Side-chain replacements in a nanobody against a PepSY domain-containing protein

The target was a PepSY domain-containing protein from Paenibacillus.

Target sequence: MNHNQNEATANGSSDEVITKAKTTAVQYFKEKYNLDVEITKEEMMPSIVADKVNLEGYVVDHPEQTFKISVDFNTGETSNFVMNPELRKAIKGE

Starting nanobody, numbered sequentially along the chain: QVQLVETGGGLVQPGGSLRLSCTASGFTLSSYDVTWYRQAPGKQRELVAVIFSEKNKPNYTDSVRGRFTISRDNTKNMVYLQMNSLKPEDTAVYYCNVLSLDSWGQGTQVTVSS

Computed backbone of the complex, before any changes:
């Protein structure tokens, strides 16, 4: 049975914002830390409170090195960067 | 260890005021967006207010706009929620949170009752 689930992902404004936020975060990690990352969770905050997407992910080939980060989808600014102990140790020791 | 602590709750009459405080150990609050959430018995936790780190800009849900003020004191590593014109429907446990953290503190109880 072919469920047309792709129409939910084709919501242009919401999906577009999330995709841009993911790209911004991936670029941030590459530029700042020379790390390749994978985003595993995305959550848009209610627009009444904030214009940000919350992202979670890990470093490619090092899934124990995890992070959380927010991207403001109007400005592209990153904020609220949290690293788990494994990632923090890897960055500090390099 | 990162920990957030909420204080300043209490029992007040309708129309009264309270100031809640959020303090942190293990990190500097000024580097993060800080939110206040509240949860009434039997209800889902809801966002109340946020103060953004990069712009130090507040925002609020409609139910509290004009009555509550979120602010930051970097010299004390604290974020505050000034609650004025309190109503019975503001009764809840209030939590502060940094948007990317996985853990929650115990919160502080606010009860608005005659």
């Amino acid at each position: 049975m072919n469920h047309n689930q792709n129409e939910a992902t084709a919501n242009g404004s919401s999906d577009e914002v999330i995709t841009k936020a993911k790209t911004t975060a991936v670029q941030y990690f590459k530029e700042k830390y020379n790390l390749d990352v994978e985003i595993t969770k995305e959550e848009m905050m209610p627009s009444i409170v904030a214009d940000k997407v919350n992202l979670e992910g890990y470093v490619v080939d090092h899934p124990e090195q995890t992070f959380k980060i927010s991207v403001d989808f109007n400005t592209g600014e990153t904020s609220n960067f949290v690293m788990n102990p494994e990632l923090r140790k890897a960055i500090k020791g390099e | 260890q990162v920990q957030l602590v909420e204080t300043g709750g209490g029992l007040v009459q309708p129309g009264g005021s309270l100031r809640l405080s959020c303090t942190a150990s293990g990190f500097t609050l000024s580097s993060y967006d800080v939110t206040w959430y509240r949860q009434a018995p039997g209800k889902q936790r809801e966002l109340v207010a946020v103060i953004f780190s990069e712009k130090n800009k507040p925002n609020y849900t409609d139910s509290v706009r004009g009555r509550f003020t979120i602010s930051r004191d970097n010299t004390k590593n604290m974020v505050y929620l000034q609650m004025n014109s309190l109503k019975p429907e503001d009764t809840a446990v209030y939590y502060c949170n940094v948007l990317s953290l996985d853990s929650w503190g115990q919160g502080t109880q606010v009860t608005v009752s005659s």

Every structure and every gain, loss or tie described here was computed, not measured.

Step 1 was V50F+E54S, and the variant's predicted affinity for the target decreased. In the binder's CDR2, a small hydrophobic side chain became an aromatic ring and an acid became a short hydroxyl. Neither design could be placed reliably on the target, so contacts offered no explanation. The starting design remained the incumbent.

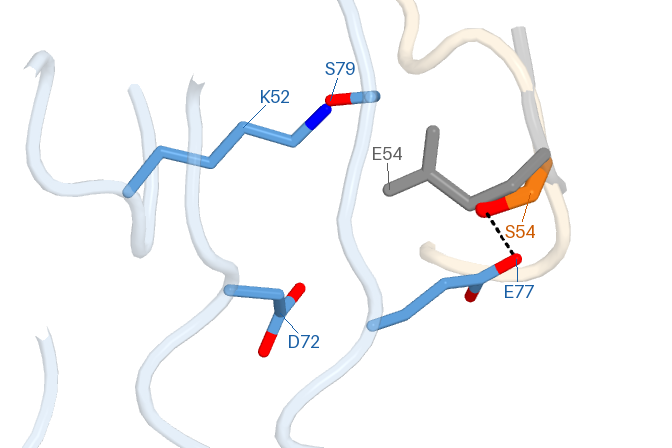
E54S beside target Lys52, Asp72, Glu77 and Ser79, with the old side chain gray, the new one orange and target residues blue. Dashes in these pictures mark polar contacts in a single prediction; the text counts only contacts that most of the models share.

Step 2 was N59D. Predicted effect on affinity: detrimental. The replacement turned a neutral CDR2 amide into an acid of similar size. With the binding geometry uncertain before and after, the loss could not be traced to a contact.

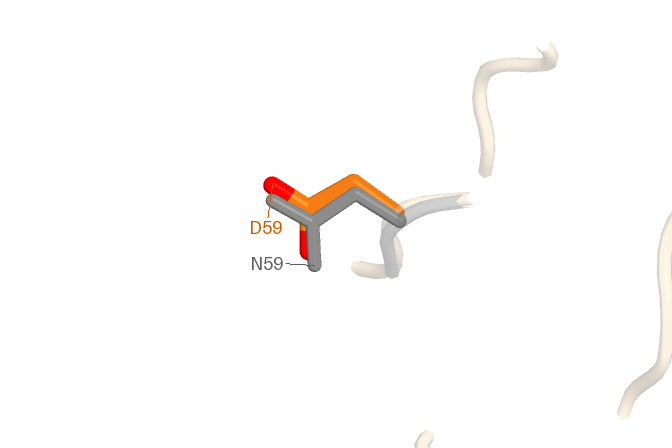
N59D, with the old binder laid onto the new pose and no target residue near enough to draw.

Step 3 was V50N+S53G. Seemingly, the variant's modelled affinity was lower than the incumbent's. CDR2 traded a hydrophobic side chain for an amide and gained a flexible glycine, but there was still no dependable complex to interpret. The starting design was kept.

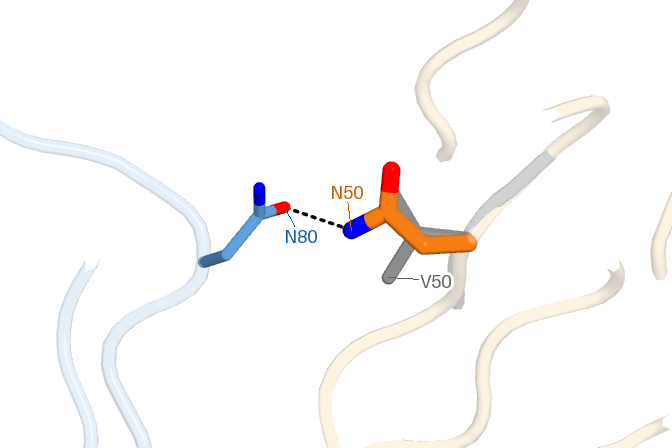
V50N with target Asn80, the old binder laid onto the new pose.

Step 4 was Y32F+F52L. By the model's reckoning, this variant was a far stronger binder than the incumbent, and it took over. A well-defined complex emerged, with Phe32 in CDR1 resting against target Asn80 and Val82, and Leu52 in CDR2 against target Ala50. Removing a hydroxyl and trimming an aromatic ring may have improved the fit to these target loops, though the two contributions were not separated.

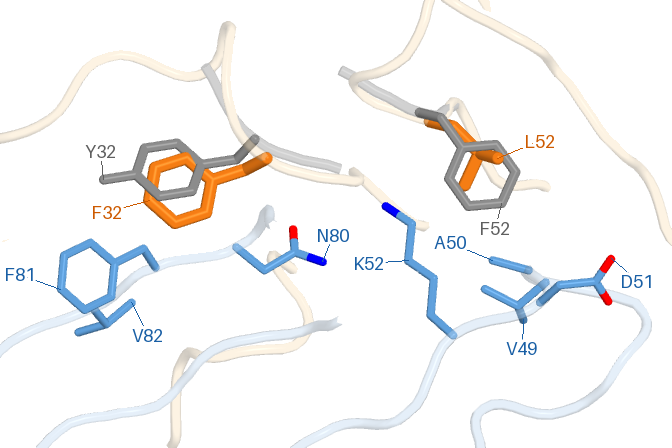
Y32F+F52L with target Val49, Ala50, Asp51, Lys52, Asn80, Phe81 and Val82.

Step 5 assessed L52V+E54N, whose predicted binding was on par with the incumbent's. Binder Val52 still reached target Ala50. Binder Glu54 had formed a salt bridge with target Lys52 while lying near the like charge of Glu77. Asn54 instead hydrogen-bonded to that glutamate, and binder Ser53 gained a hydrogen bond to the lysine. These bonds and the relief of repulsion may have offset the lost bridge. The incumbent stayed.

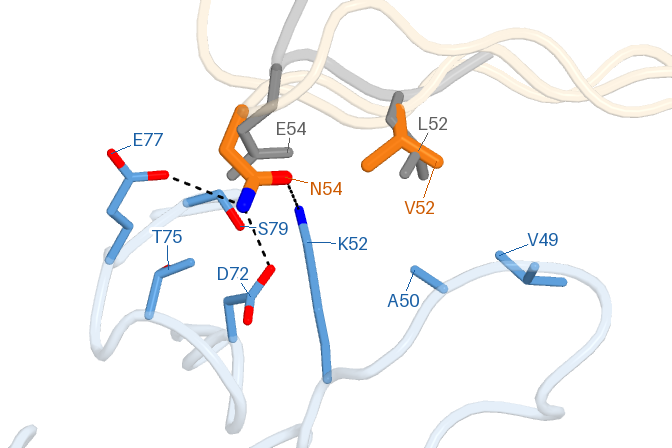
L52V+E54N with target Val49, Ala50, Lys52, Asp72, Glu77 and Ser79.

Step 6 was D33N+L99I, and computed affinity decreased sharply. In the incumbent, Asp33 of CDR1 made a salt bridge with target Lys52 and lay against target Asn80, hydrogen-bonding to it through both backbone and side chain. Leu99 in CDR3 had no steady partner. The variant had no reliable placement. Loss of the Asp33 charge seemed the likelier cause, although it was not tested alone.

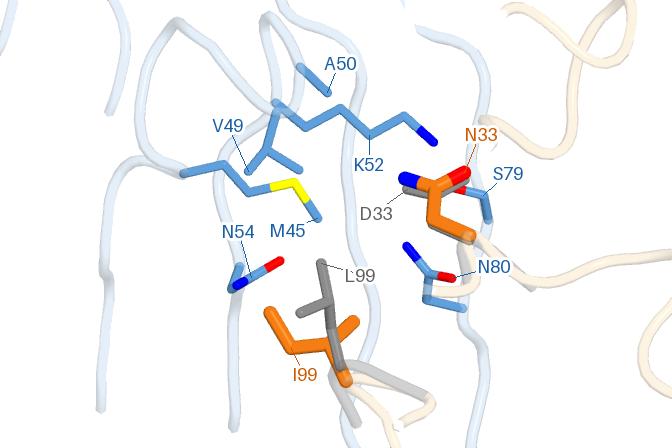
D33N+L99I laid onto the earlier design's pose, with target Met45, Lys52, Asn54 and Asn80.

Step 7 was V50I+L52I. Expected effect on affinity: detrimental. Binder position 50 still touched target Val49, and position 52 still touched target Ala50, so the contacts alone did not explain the drop. This small hydrophobic patch may be sensitive to side-chain shape. Neither replacement was kept.

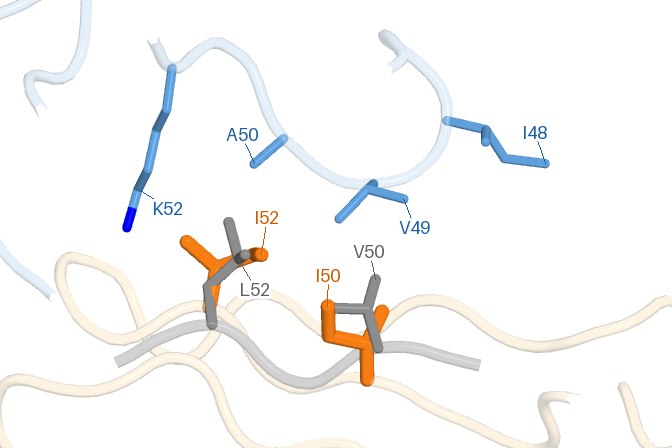
V50I+L52I with target Ile48, Val49, Ala50 and Lys52.

Step 8 was S31L+D33L. The variant's predicted affinity appeared far lower than the incumbent's. Binder Ser31 had shared a backbone-to-backbone hydrogen bond with target Asn80, next to the bonds from binder Asp33 to target Lys52 and Asn80. With leucine at both CDR1 positions, no convincing complex remained. A hydrocarbon side chain offers neither charge nor hydrogen bonds, which probably made it a poor match for this polar surface.

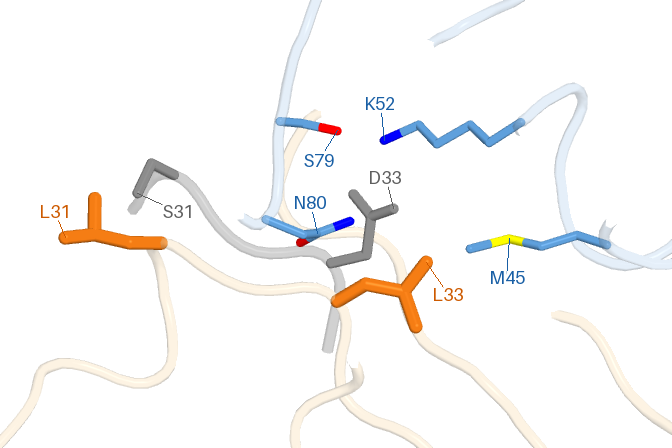
S31L+D33L with target Met45, Lys52, Ser79 and Asn80.

Step 9 was L99K, which the model reckoned a stronger binder than the incumbent. Where Leu99 in CDR3 had found no lasting contact, Lys99 formed a salt bridge with Glu43 on a target strand. As the only replacement, it accounted for the gain, most likely because its long, positive side chain reached an acid that leucine could not engage. It was carried forward.

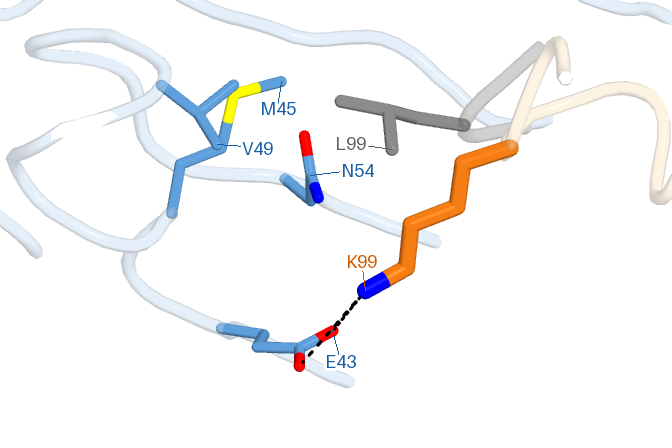
L99K with target Glu43, Met45, Val49 and Asn54.

Step 10 examined E54D+S100D, and its modelled binding was much weaker than the incumbent's. Binder Asp54 kept the salt bridge to target Lys52, but lost a hydrogen bond to target Ser79 and sat near target Asp72 as well as Glu77. In CDR3, Ser100 had leaned on target Asn80, whereas Asp100 lay against target Lys68. Added repulsion, the shifted CDR3 contact or both could have been responsible.

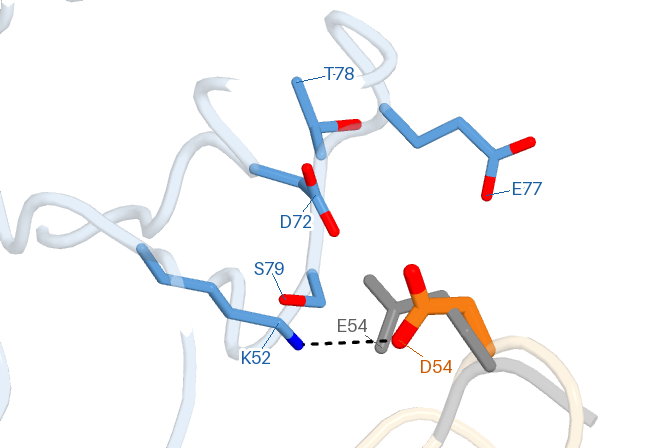
E54D with target Lys52, Asp72, Glu77, Thr78 and Ser79.

Step 11 was S31D+F32Y, and predicted affinity was maintained. Binder Asp31 only grazed target Asn80, without the backbone bond that serine had made. Binder Tyr32 stayed against Asn80 and exchanged contact with target Val82 for a hydrogen bond to the backbone of target Phe81. Binder Glu54 also came near the like charge of target Asp72. Gains and losses apparently balanced, and the incumbent was retained.

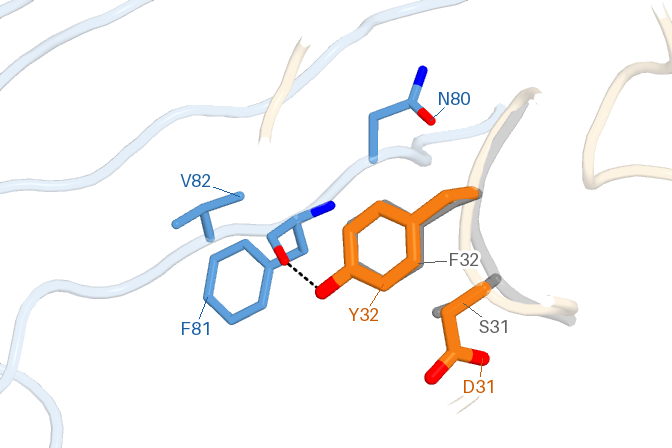
S31D+F32Y with target Asn80, Phe81 and Val82.

Step 12 was D33S+E54Y. Computed effect on affinity: strongly detrimental. The pair removed the CDR1 and CDR2 acids that had formed salt bridges with target Lys52 and hydrogen bonds with target Asn80 and Ser79. The variant could no longer be positioned with confidence, plausibly because neither serine nor tyrosine could balance the lysine's charge.

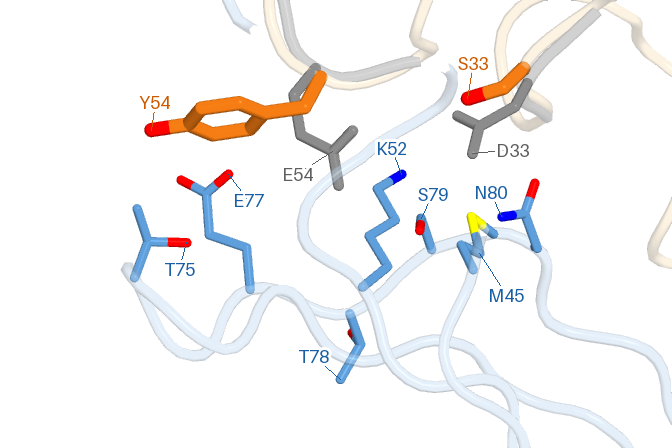
D33S+E54Y laid onto the earlier design's pose, with target Lys52, Glu77, Ser79 and Asn80.

Step 13 was L52F+S53N. Seemingly, modelled affinity was much lower than the incumbent's. Binder Phe52 spread onto target Val49 in addition to Ala50. Binder Asn53, like serine before it, only brushed target Lys52 and Ser79, and now Asn80 too. Elsewhere, binder Ser31 lost its backbone bond to target Asn80. The bulkier CDR2 pair may have pushed CDR1 out of position, and it was discarded.

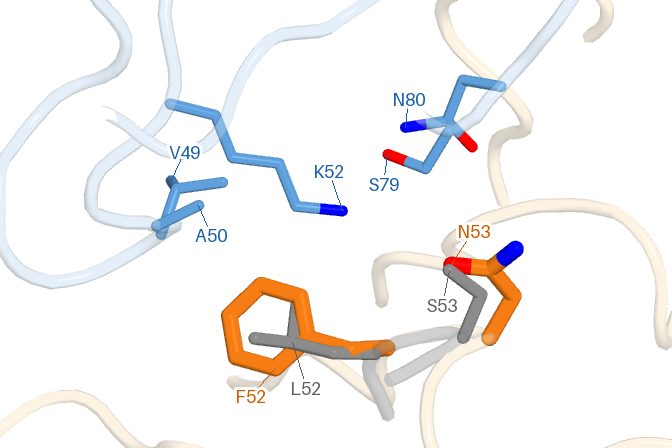
L52F+S53N with target Val49, Ala50, Lys52, Ser79 and Asn80.

Step 14 was K57S+P58H. By the model's reckoning, the variant bound about as well as the incumbent. Neither CDR2 position engaged the target consistently before or after, which probably explained why losing a charge and a proline mattered so little. The replacements were not adopted.

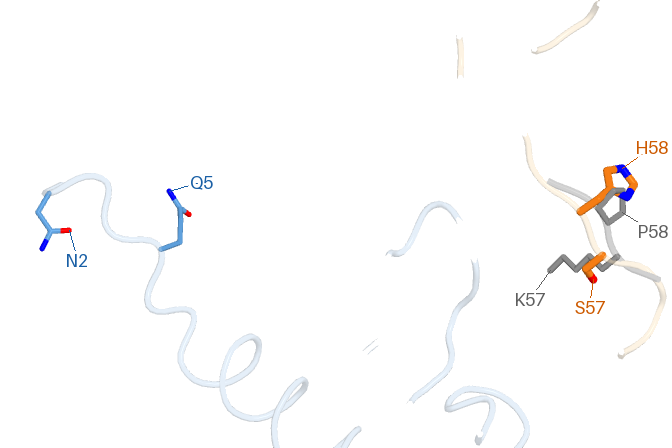
K57S+P58H with target Asn2 and Gln5.

Step 15 assessed S31D+S100A, whose predicted binding was stronger than the incumbent's. This time binder Asp31 preserved the backbone bond with target Asn80. Ala100 in CDR3 rested on Asn80 as serine had, and its backbone gained a hydrogen bond to target Lys68. That new bond suggested that alanine helped seat the loop, but neither replacement was tried alone. Both were carried forward.

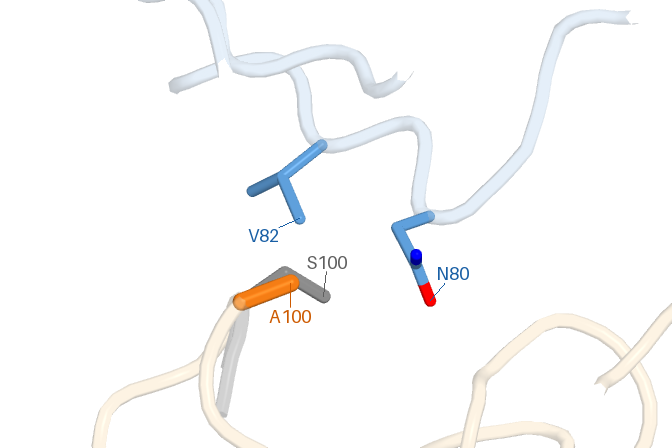
S100A with target Asn80 and Val82.

Step 16 was F32M+D33W, and expected affinity decreased greatly. In CDR1, Phe32 had covered target Asn80 and Val82, while Asp33 had bonded to target Lys52 and Asn80. The variant gave no trustworthy binding geometry. A large, uncharged indole probably could not stand in for the compact acid, and losing the neighboring phenyl ring may have added to the cost.

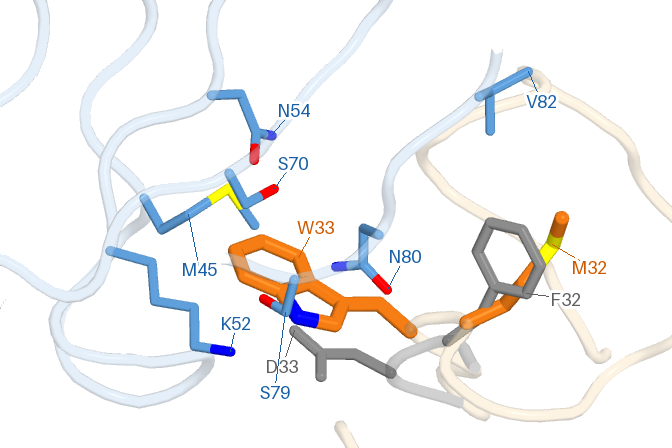
F32M+D33W with target Met45, Lys52, Ser79, Asn80 and Val82.

Step 17 was V50D+L101R. Predicted effect on affinity: detrimental. Position 50 in CDR2 stayed against target Val49, and position 101 in CDR3 against target Val82, but each now presented a charge to a nonpolar partner. Arg101 also approached the positive target Arg88. Partial burial of the charges and this repulsion were plausible penalties, and the incumbent stood.

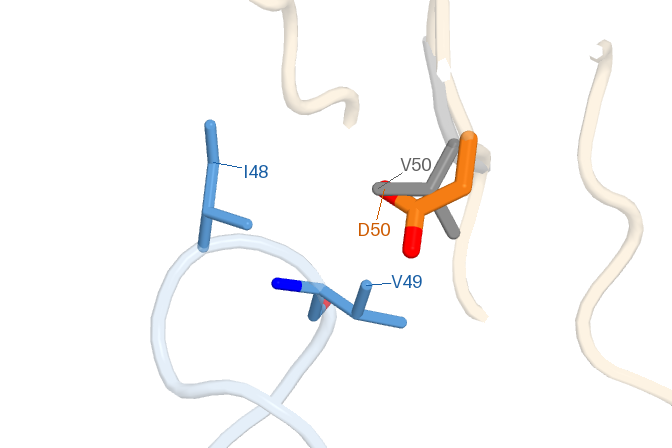
V50D with target Ile48 and Val49.

Step 18 was K55R+P58T. The variant's computed affinity appeared higher than the incumbent's. In CDR2, Lys55 had lacked a stable partner, whereas Arg55 formed a salt bridge with target Glu77. Position 58 made no steady contact in either form. Arginine's longer reach and broad guanidinium group offered the simplest explanation, though removing proline might also have relaxed the loop. The pair entered the incumbent.

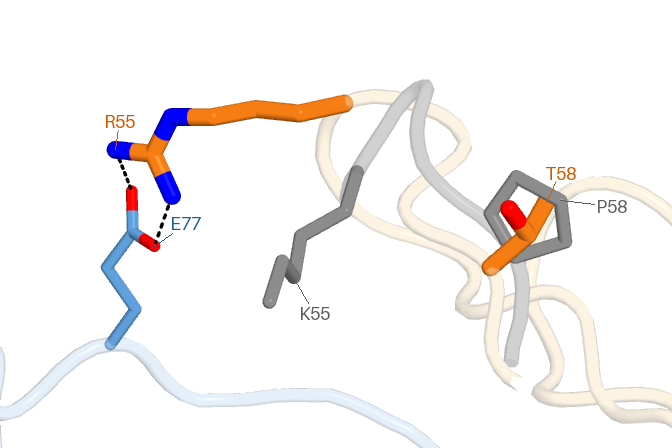
K55R+P58T with target Glu77.

Step 19 was R55K+K99P, which the model judged a weaker binder than the incumbent. The salt bridges from binder Arg55 to target Glu77 and from binder Lys99 to target Glu43 disappeared, and neither new residue found a lasting contact. Binder Ala100 also lost its backbone bond to target Lys68, perhaps because the adjacent proline reshaped CDR3. The pair was dropped.

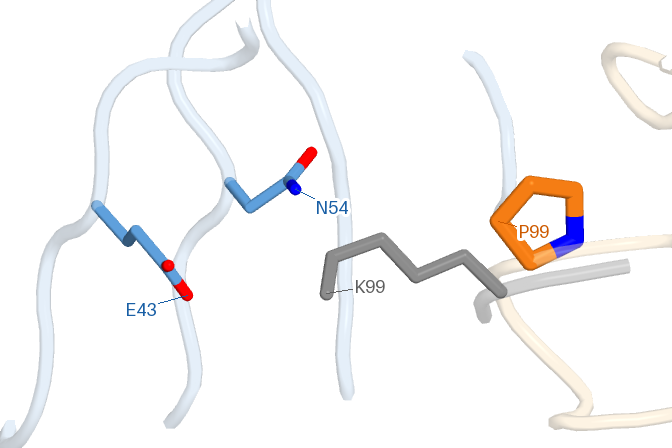
K99P with target Glu43 and Asn54.

The best design overall was the incumbent from step 18, carrying S31D+Y32F+F52L+K55R+P58T+L99K+S100A. It was predicted to bind far more strongly than the starting nanobody, and its interface was modelled with confidence.

Final sequence: QVQLVETGGGLVQPGGSLRLSCTASGFTLSDFDVTWYRQAPGKQRELVAVILSERNKTNYTDSVRGRFTISRDNTKNMVYLQMNSLKPEDTAVYYCNVKALDSWGQGTQVTVSS

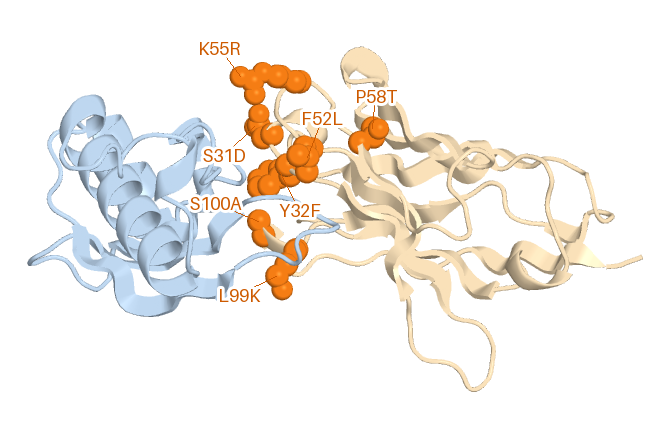
The whole final complex, with the target pale blue, the binder pale orange and side chains that differ from the start as orange spheres.

Taken together, the predictions favored a binder that matched the target's scattered charges. Binder Asp33 engaged target Lys52 and Asn80, and every pair that replaced it fared far worse. Binder Lys99 met target Glu43, the only gain isolated to a single replacement, while binder Arg55 met target Glu77. Binder Glu54 also paired with target Lys52 but lay near the target's Asp72 and Glu77, and a neutral amide was tolerated there alongside L52V.

Against the target's loops, the predictions favored nonpolar side chains of fitting size: binder Val50 on target Val49, leucine or possibly valine at binder position 52 on target Ala50, Ala100 on target Asn80 and Leu101 on target Val82. Binder position 32 suited an aromatic ring beside target Asn80, either phenylalanine or, alongside S31D, tyrosine. The final model also showed framework Leu47 against target Ile48, binder Asn59 hydrogen-bonded to that residue's backbone, and binder Asp102 in a salt bridge with target Lys68, although Leu47 and Asp102 were never varied.

The predictions disfavored losing the binder's Asp33, adding bulk at positions 50, 52 and 53, placing charges against the target's valines, and introducing aspartate at binder position 59 or at 54 and 100 together. Most of these cautions came from paired replacements, so they applied more firmly to the combinations than to any one residue.